# Shaping a nanobody against a DUF1858 protein

The target is a DUF1858 domain-containing protein from Bacillota, possibly one domain of a longer chain. The nanobody sits on a mostly helical surface, where a hydrophobic patch is bordered by glutamates and lysines.

Target sequence: MTVTKQSVIGDVLDYNVDTAEFFFAIGMHCLGCPASRGETIEEACAVHGTDADELVAKINEFLAAKAAGKN

Starting nanobody: QVQLVETGGGLVQAGGSLRLSCAASGRTFRLLSMAWFRQAPGTEREFVALISMGGRTNYADSVKGRFVISRDNDKNMAYLQMNSLKSEDTAIYYCGAADFILNPYSVTESDIDYWGQGTQVTVSS

This is the structural model for those sequences.
């Protein structure tokens, strides 16, 4: 999965639950509720005052490292 | 580029407490995972504590129950509260930061992307 600013948080979490770290880092409190799961990354970043491009880049680097079988 | 500066090291008697601080700059701090490592003479740098960007903590077995890692995202600071200090805790303490941590339960030196210069902690009997 390659994540974008338009990706829905619920879909990202369903792909890899360890991505929750990034959403907690920007200040999201509840990731399992319908409101949070239905937000795009861009929408959540706007609410929490975070650069969406920066967050997306980190998530994609993390997912690439996981896919490569990194520790 | 991330710059990390440790402060708060010094000489303390066994059983005492000390609080280390790590000031971070250069990148968005809330998107960094922060860790403390330490190195005694003649040893490899060893993991002490992690606080991930998402708030998860993990500790080396030798410090569990005595040390507490924390962070303040508004001040771009990480902290290590060291209680019940022992002579075995004598070391140079290093603040480290990573862009992400793949396994928070098994953190090694190679997982850290950015390092501070270190601060000496000496525990006397």
């Amino acid at each position: 999965m390659t994540v974008t600013k338009q990706s829905v948080i619920g879909d990202v979490l369903d792909y890899n639950v360890d991505t929750a770290e990034f959403f907690f880092a920007i200040g999201m409190h509840c990731l399992g509720c319908p409101a949070s799961r239905g937000e795009t990354i861009e929408e959540a970043c706007a609410v929490h005052g975070t650069d969406a491009d920066e967050l997306v880049a980190k998530i994609n680097e993390f997912l690439a490292a996981k896919a490569a079988g990194k520790n | 580029q991330v710059q990390l500066v440790e402060t708060g090291g010094g000489l303390v008697q066994a059983g005492g407490s000390l609080r280390l601080s790590c000031a971070a700059s250069g990148r968005t701090f809330r998107l960094l995972s922060m860790a403390w490592f330490r190195q005694a003479p003649g040893t490899e740098r060893e993991f002490v504590a992690l606080i991930s960007m998402g708030g998860r903590t993990n500790y080396a077995d030798s410090v569990k129950g005595r040390f507490v890692i924390s962070r303040d995202n508004d001040k771009n600071m990480a902290y290590l509260q060291m209680n019940s200090l022992k002579s075995e805790d004598t070391a140079i303490y290093y603040c480290g930061a990573a862009d992400f941590i793949l396994n928070p339960y098994s953190v090694t030196e190679s997982d850290i992307d950015y390092w501070g210069q270190g601060t000496q902690v000496t525990v006397s009997s």

Structures and outcomes alike are computed rather than measured, with each effect coming from a comparison of how modelled interfaces score. Numbering runs sequentially along each chain and follows no antibody scheme.

At the start, the binder's CDR1 loop meets target Glu54 and Lys58, CDR2 meets target Glu21, Phe22 and Ala25, and CDR3 runs along the target from Lys58 to Asn71. Each step makes substitutions in the best design so far, called the current lead.

## The helix around target Lys58 and its flanks

What happens when CDR3 takes Asp99 to Glu and Phe100 to Tyr?

The score is about level, and the starting design remains the current lead. Glu99 keeps the salt bridge and backbone hydrogen bond to target Lys58. Tyr100 lies against target Glu61, Phe62 and Ala65 as the phenylalanine does, and also reaches Phe22. Preserving both the charge and the ring probably explains why so little changes.

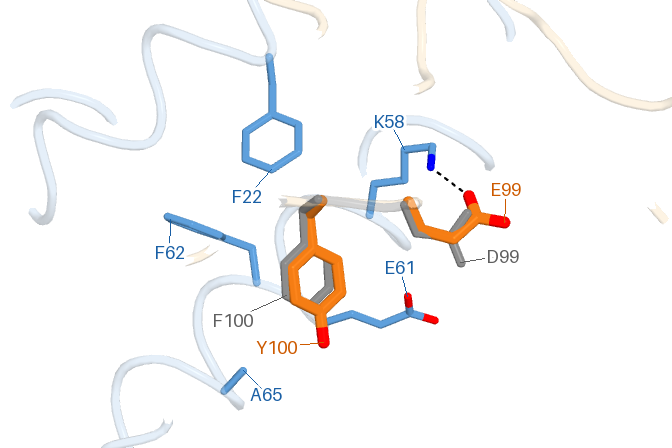
Asp99 to Glu and Phe100 to Tyr, with old side chains in gray, new ones in orange, and target residues including Phe22, Lys58 and Phe62 in blue. These views use one predicted model apiece and draw its polar contacts as dashes; the text counts only contacts that most of the models share.

How does Leu31 to Arg in CDR1 fare?

It is predicted to bind far worse. Leu31 rests against target Glu54 and Lys58, with a backbone hydrogen bond to the lysine, whereas the variant cannot be placed reliably. A long, positive side chain may be a poor neighbor for that lysine.

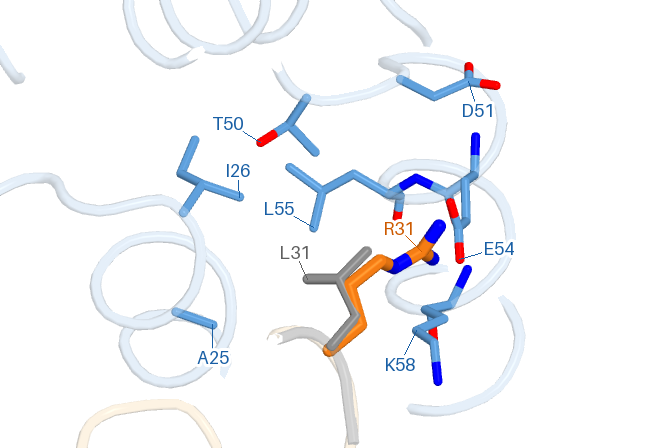
Leu31 to Arg, laid onto the earlier pose near target Ile26, Glu54 and Lys58.

What about Arg56 to His in CDR2 with Asn103 to Pro in CDR3?

This pair is far inferior by the score and yields no dependable pose. Arg56 only grazes target Glu21, as Asn103 does target Asn71, so the contacts do not explain the drop. Proline might restrict the shape of CDR3, but neither substitution is tested alone.

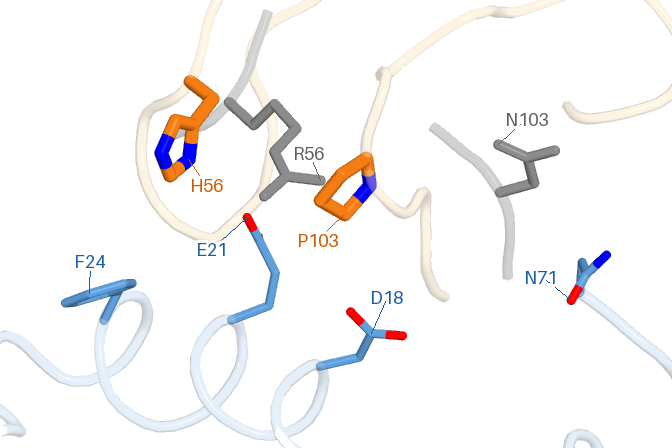
Arg56 to His and Asn103 to Pro, with target Asp18, Glu21, Phe24 and Asn71.

And Leu31 to Asp in CDR1 with Phe100 to Met in CDR3?

Predicted binding is much worse. In the current lead, Leu31 leans on target Glu54 and Lys58 and Phe100 covers target Glu61, Phe62 and Ala65, but the variant's placement is uncertain. Aspartate would put a negative charge beside target Glu54, a plausible cost, though this step cannot separate the two substitutions.

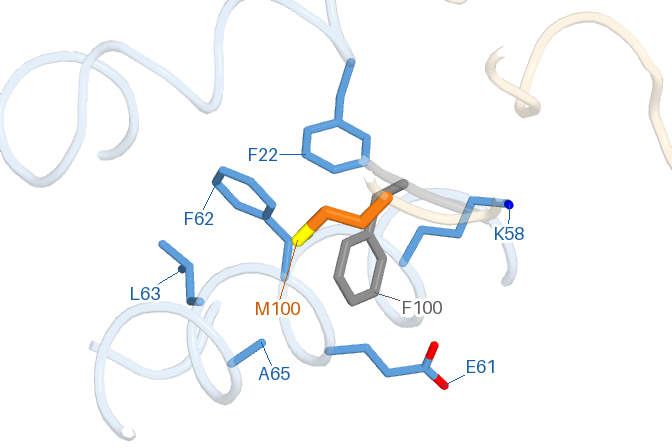
Phe100 to Met, overlaid on the earlier pose beside target Phe22, Glu61 and Phe62.

What if Phe100 to Met comes with Leu102 to Tyr, both in CDR3?

The design is superior by the score and becomes the current lead. Flexible Met100 keeps the phenylalanine's contacts with target Glu61 and Phe62, trading Ala65 for Phe22 and Lys58. Tyr102 retains target Phe62, Ala65 and Lys70, without the leucine's contacts to Lys66 and Asn71.

Elsewhere, binder Arg30 gains a hydrogen bond to the backbone of target Ile26, and binder Met53 reaches target Lys58, which loses its salt bridge to binder Asp99. A closer fit around the target's phenylalanines may outweigh that loss. Both substitutions carry forward and share the credit.

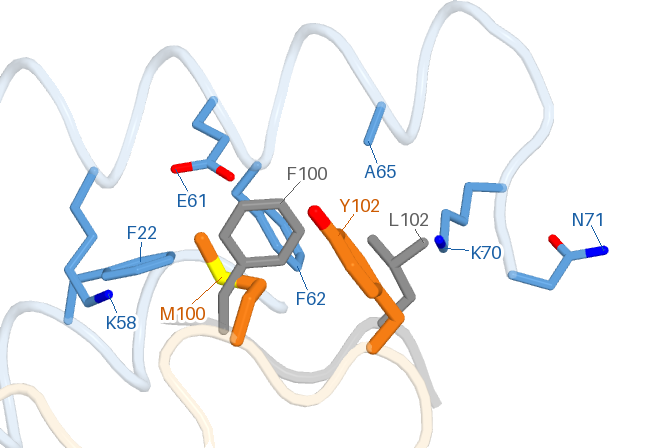
Phe100 to Met and Leu102 to Tyr, with target Phe22, Lys58, Phe62, Ala65 and Lys70.

## The rim at target Glu21 and Glu54

What comes of Arg30 to His in CDR1 and Gly54 to Leu in CDR2?

The variant is predicted to bind far worse and has no trustworthy pose. Beforehand, Arg30 bonds to the backbone of target Ile26, and Gly54 makes a backbone hydrogen bond to target Glu21. Histidine may lack the reach, or leucine may crowd a spot that fits glycine.

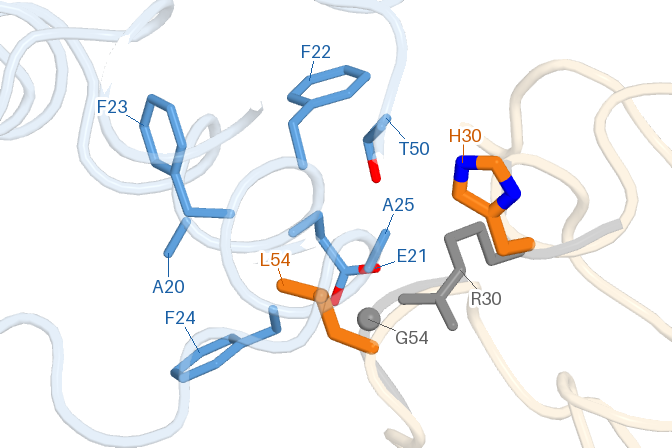
Arg30 to His and Gly54 to Leu, laid onto the earlier pose near target Glu21, Phe24, Ala25 and Thr50.

How do Leu31 to Lys in CDR1 and Arg56 to Gly in CDR2 compare?

By the score they are far inferior. In the current lead, Leu31 touches target Glu54 and Lys58, and Arg56 now forms a salt bridge with target Glu21. The variant finds no settled placement. Glycine cannot make that bridge, and lysine brings charge to a packing position, so either could be responsible.

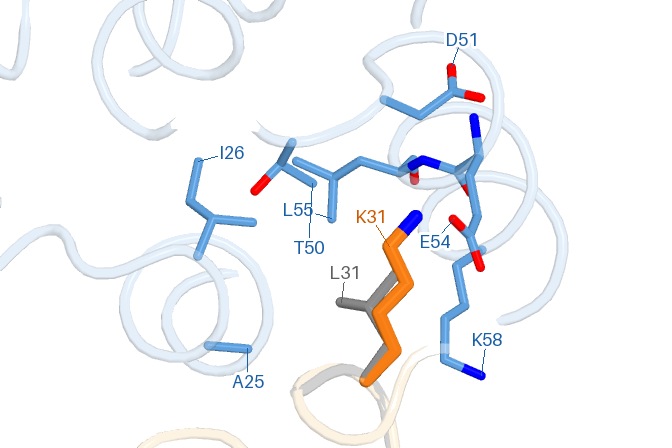
Leu31 to Lys, overlaid on the earlier pose with target Glu54, Leu55 and Lys58.

What follows from Thr28 to Asp in CDR1 and Tyr102 to Arg in CDR3?

Binding is predicted to be much worse, and the new contacts are too uncertain to read. Thr28 hydrogen-bonds to target Glu54, which an aspartate could repel. Tyr102 covers target Phe62, Ala65 and Lys70, a surface that may suit a ring better than a positive charge.

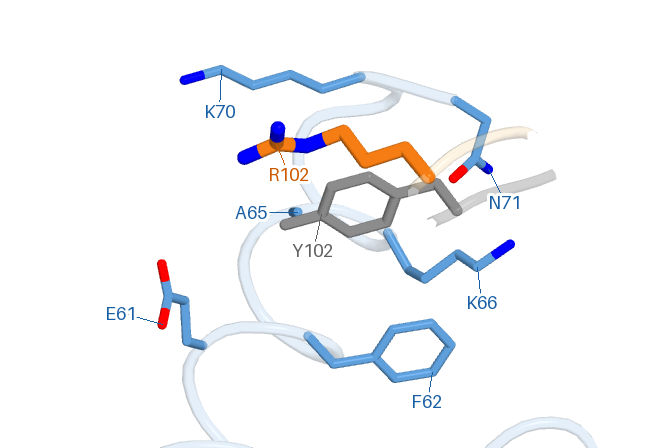
Tyr102 to Arg, with target Phe62, Ala65, Lys66 and Lys70.

What do two aromatic substitutions do, Leu31 to Phe in CDR1 and Asp99 to Tyr in CDR3?

They leave the design far inferior by the score, with no reliable pose. Both original residues meet target Lys58, Leu31 through packing and Asp99 through a backbone hydrogen bond. Two rings may be too much bulk around one lysine.

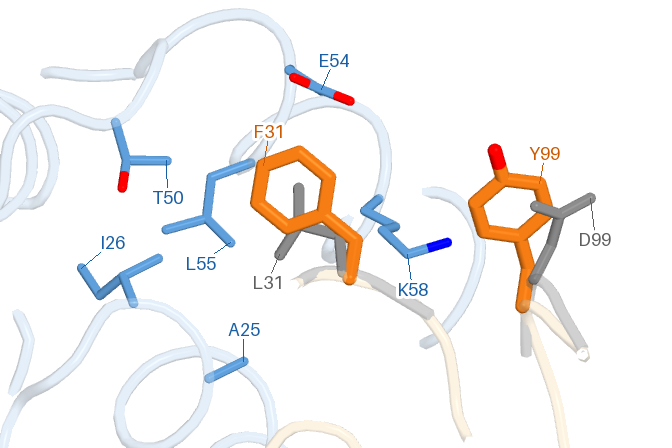
Leu31 to Phe and Asp99 to Tyr, laid onto the earlier pose around target Glu54 and Lys58.

## The surface around target Phe22 and Ile26

Where do Arg30 to Ser in CDR1 and Met100 to Tyr in CDR3 leave the design?

It is predicted to bind far worse. Short Ser30 loses the bond to target Ile26 and only brushes Ala25. Tyr100 keeps target Phe22 and Phe62 but exchanges Lys58 and Glu61 for Glu21 and a hydrogen bond to the backbone of Asp18.

Target Lys58 also loses its contact with binder Met53 and its backbone hydrogen bond with binder Asp99, although the salt bridge returns. Tyr100 is tolerated in the first step, so the cost may come from the serine or from the tyrosine's changed surroundings.

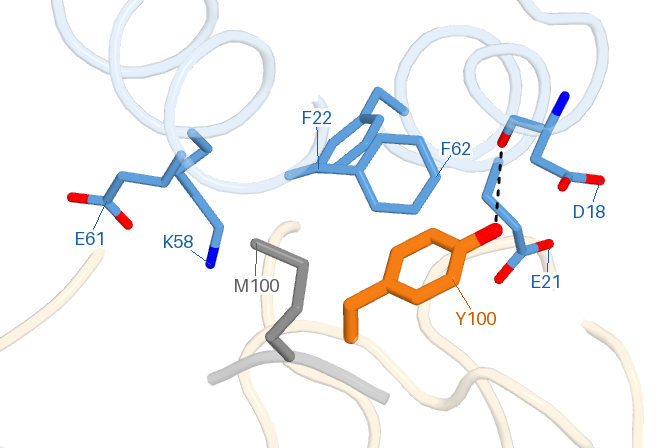
Met100 to Tyr, with target Asp18, Glu21, Phe22 and Phe62.

What does Arg30 to Lys in CDR1 do alone?

It is predicted to bind better and joins the current lead. In place of arginine's bond to the backbone of target Ile26, lysine nestles against target Ile26 and Thr50 and hydrogen-bonds to Thr50 and the backbone of His48. Binder Met53 also gains contact with target Glu21. Since the charge is unchanged, the gain probably reflects how the slimmer side chain fits.

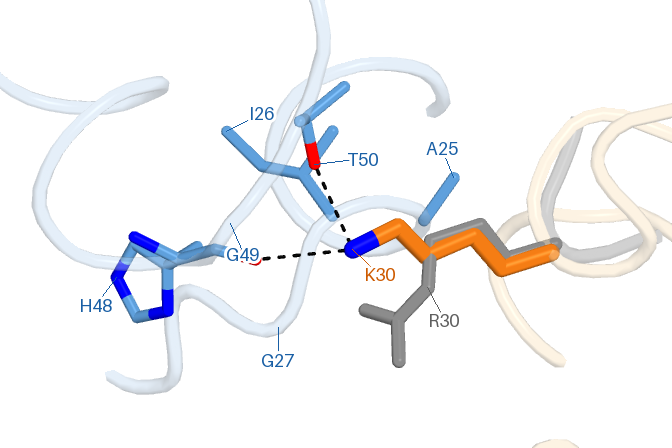
Arg30 to Lys, with target Ile26, His48, Gly49 and Thr50.

## CDR3 and the edges of the interface

How does CDR3 respond to Asp99 to Ser and Asn103 to Arg?

The result is inferior by the score. Ser99 keeps the backbone hydrogen bond to target Lys58 and adds another bond to it, while Arg103 rests on target Asn71, which the asparagine only skims. These added contacts do not explain the decline, though removing a negative charge near the lysine might.

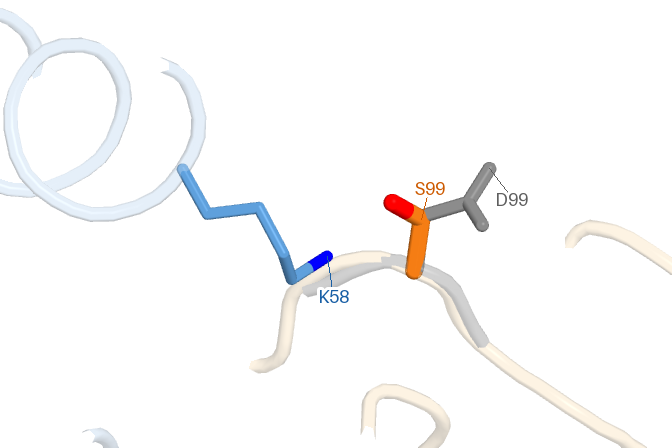
Asp99 to Ser beside target Lys58.

What is the effect of Arg27 to Gly in CDR1 with Ser106 to Arg in CDR3?

The pair is superior by the score, and both enter the current lead. Neither position holds a lasting contact with the target before or after, so the cause is unclear. Arg27 lies near the like-charged target Lys58 in the starting design, making reduced repulsion conceivable, but neither substitution can be credited alone.

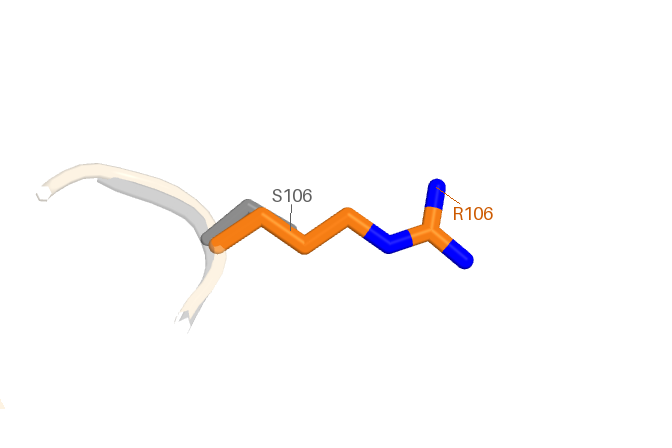
Ser106 to Arg, with no target residue close enough to draw.

What about Asp99 to Trp in CDR3?

The prediction is for far worse binding. Tryptophan preserves the backbone hydrogen bond to target Lys58, presses against Glu54 and Lys58, and bonds to Glu61. However, binder Tyr102 loses a backbone hydrogen bond to target Lys66 that the current lead has by now acquired. The large ring may displace the loop, and the lost charge may also matter.

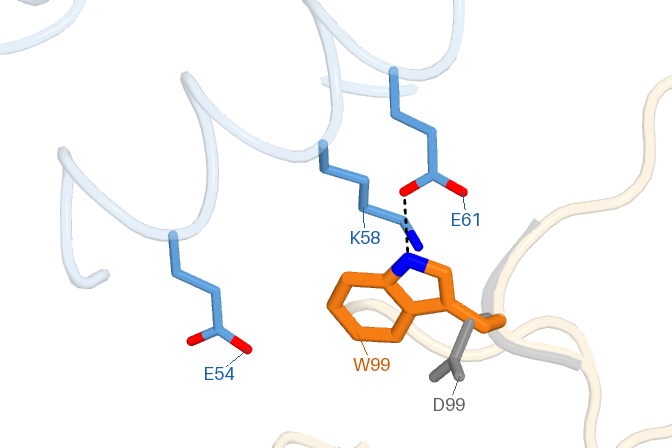
Asp99 to Trp, with target Glu54, Lys58 and Glu61.

## The patch from target Phe62 to Ala25

How does Tyr102 to Arg in CDR3 fare by itself?

It proves far inferior by the score. Arginine still touches target Ala65 and Lys70 but loses Phe62 and the backbone bond to Lys66. Binder Met100 also leaves target Phe22 and Lys58, and binder Met53 leaves that lysine too. A restored salt bridge from binder Asp99 does not compensate, suggesting that the tyrosine helps seat the wider hydrophobic interface.

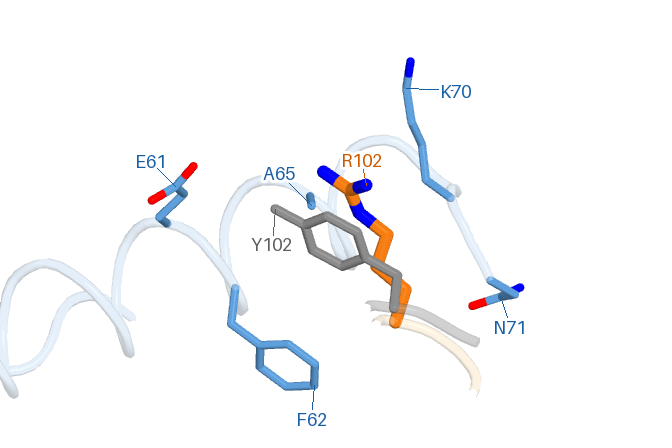
Tyr102 to Arg, with target Glu61, Phe62, Ala65 and Lys70.

What happens with Leu31 to Trp in CDR1 and Tyr102 to Met in CDR3?

Together they are predicted to bind much worse. Trp31 spreads beyond leucine's footprint to target Ala25, Ile26, Thr50 and Leu55, and hydrogen-bonds to Glu54. Met102 keeps tyrosine's packing partners and adds target Lys66 and Asn71, but lacks its backbone bond.

Although binder Arg56 gains a salt bridge to target Glu21, binder Thr28 loses its bond to target Glu54, and binder Lys30 loses its bond to target His48 and its packing against Thr50. The tryptophan may be crowding out its neighbors.

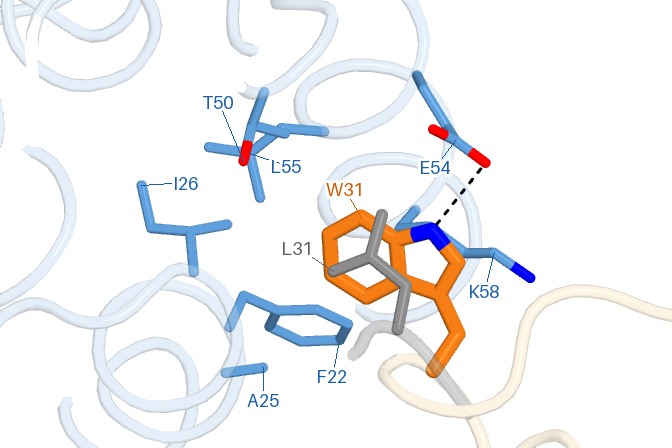
Leu31 to Trp, with target Ala25, Ile26, Thr50, Glu54 and Lys58.

And Gly54 to Lys in CDR2?

By the score it is far inferior. Glycine makes a backbone hydrogen bond to target Glu21, and the variant cannot be positioned with confidence despite offering that glutamate an opposite charge. Taken with the earlier leucine variant, this suggests little room for a side chain, or a backbone shape that needs glycine.

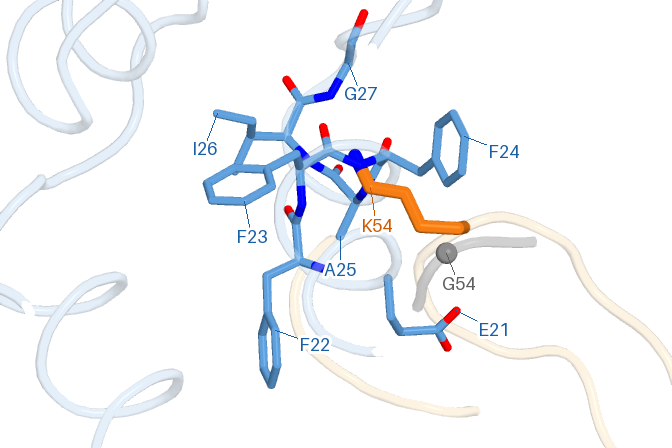
Gly54 to Lys, laid onto the earlier pose near target Glu21, Phe24 and Ala25.

## The whole interface

The best design carries Arg27 to Gly, Arg30 to Lys, Phe100 to Met, Leu102 to Tyr and Ser106 to Arg. It is predicted to bind far better than the start, and its interface is modelled with confidence.

Final nanobody: QVQLVETGGGLVQAGGSLRLSCAASGGTFKLLSMAWFRQAPGTEREFVALISMGGRTNYADSVKGRFVISRDNDKNMAYLQMNSLKSEDTAIYYCGAADMIYNPYRVTESDIDYWGQGTQVTVSS

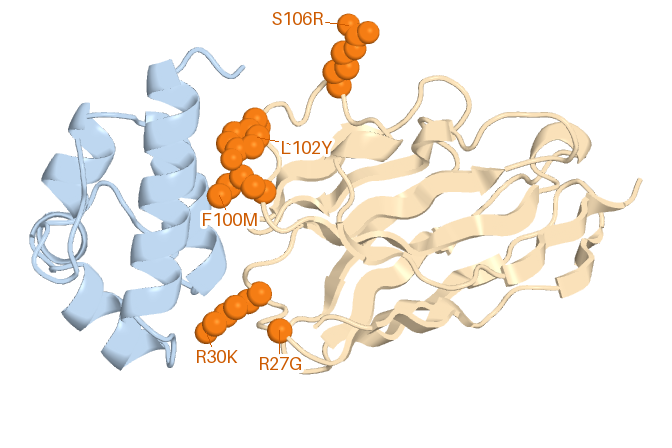
The final complex, with the target pale blue, the binder pale orange, and side chains that differ from the start as orange spheres.

The predictions favor a hydrophobic center, with binder Met53 and Met100 sharing target Phe22, and binder Met100 and Tyr102 sharing target Phe62. Hydrogen bonds surround it: binder Lys30 reaches target His48 and Thr50, binder Thr28 holds target Glu54, and binder Ser52 and Gly54 hold target Glu21. Beside target Lys58, they favor leucine at binder position 31 and an acidic residue at 99, even without a salt bridge. Binder Gly27 and Arg106 are favored as a pair, for no evident structural reason.

The predictions disfavor arginine at binder position 102, tryptophan at 99 and large side chains at 54. Every charged or aromatic replacement of binder Leu31 also fares poorly, though only arginine is tested alone. Extra contacts at one position are no assurance of better predicted binding, especially when they come at the expense of the neighbors' contacts.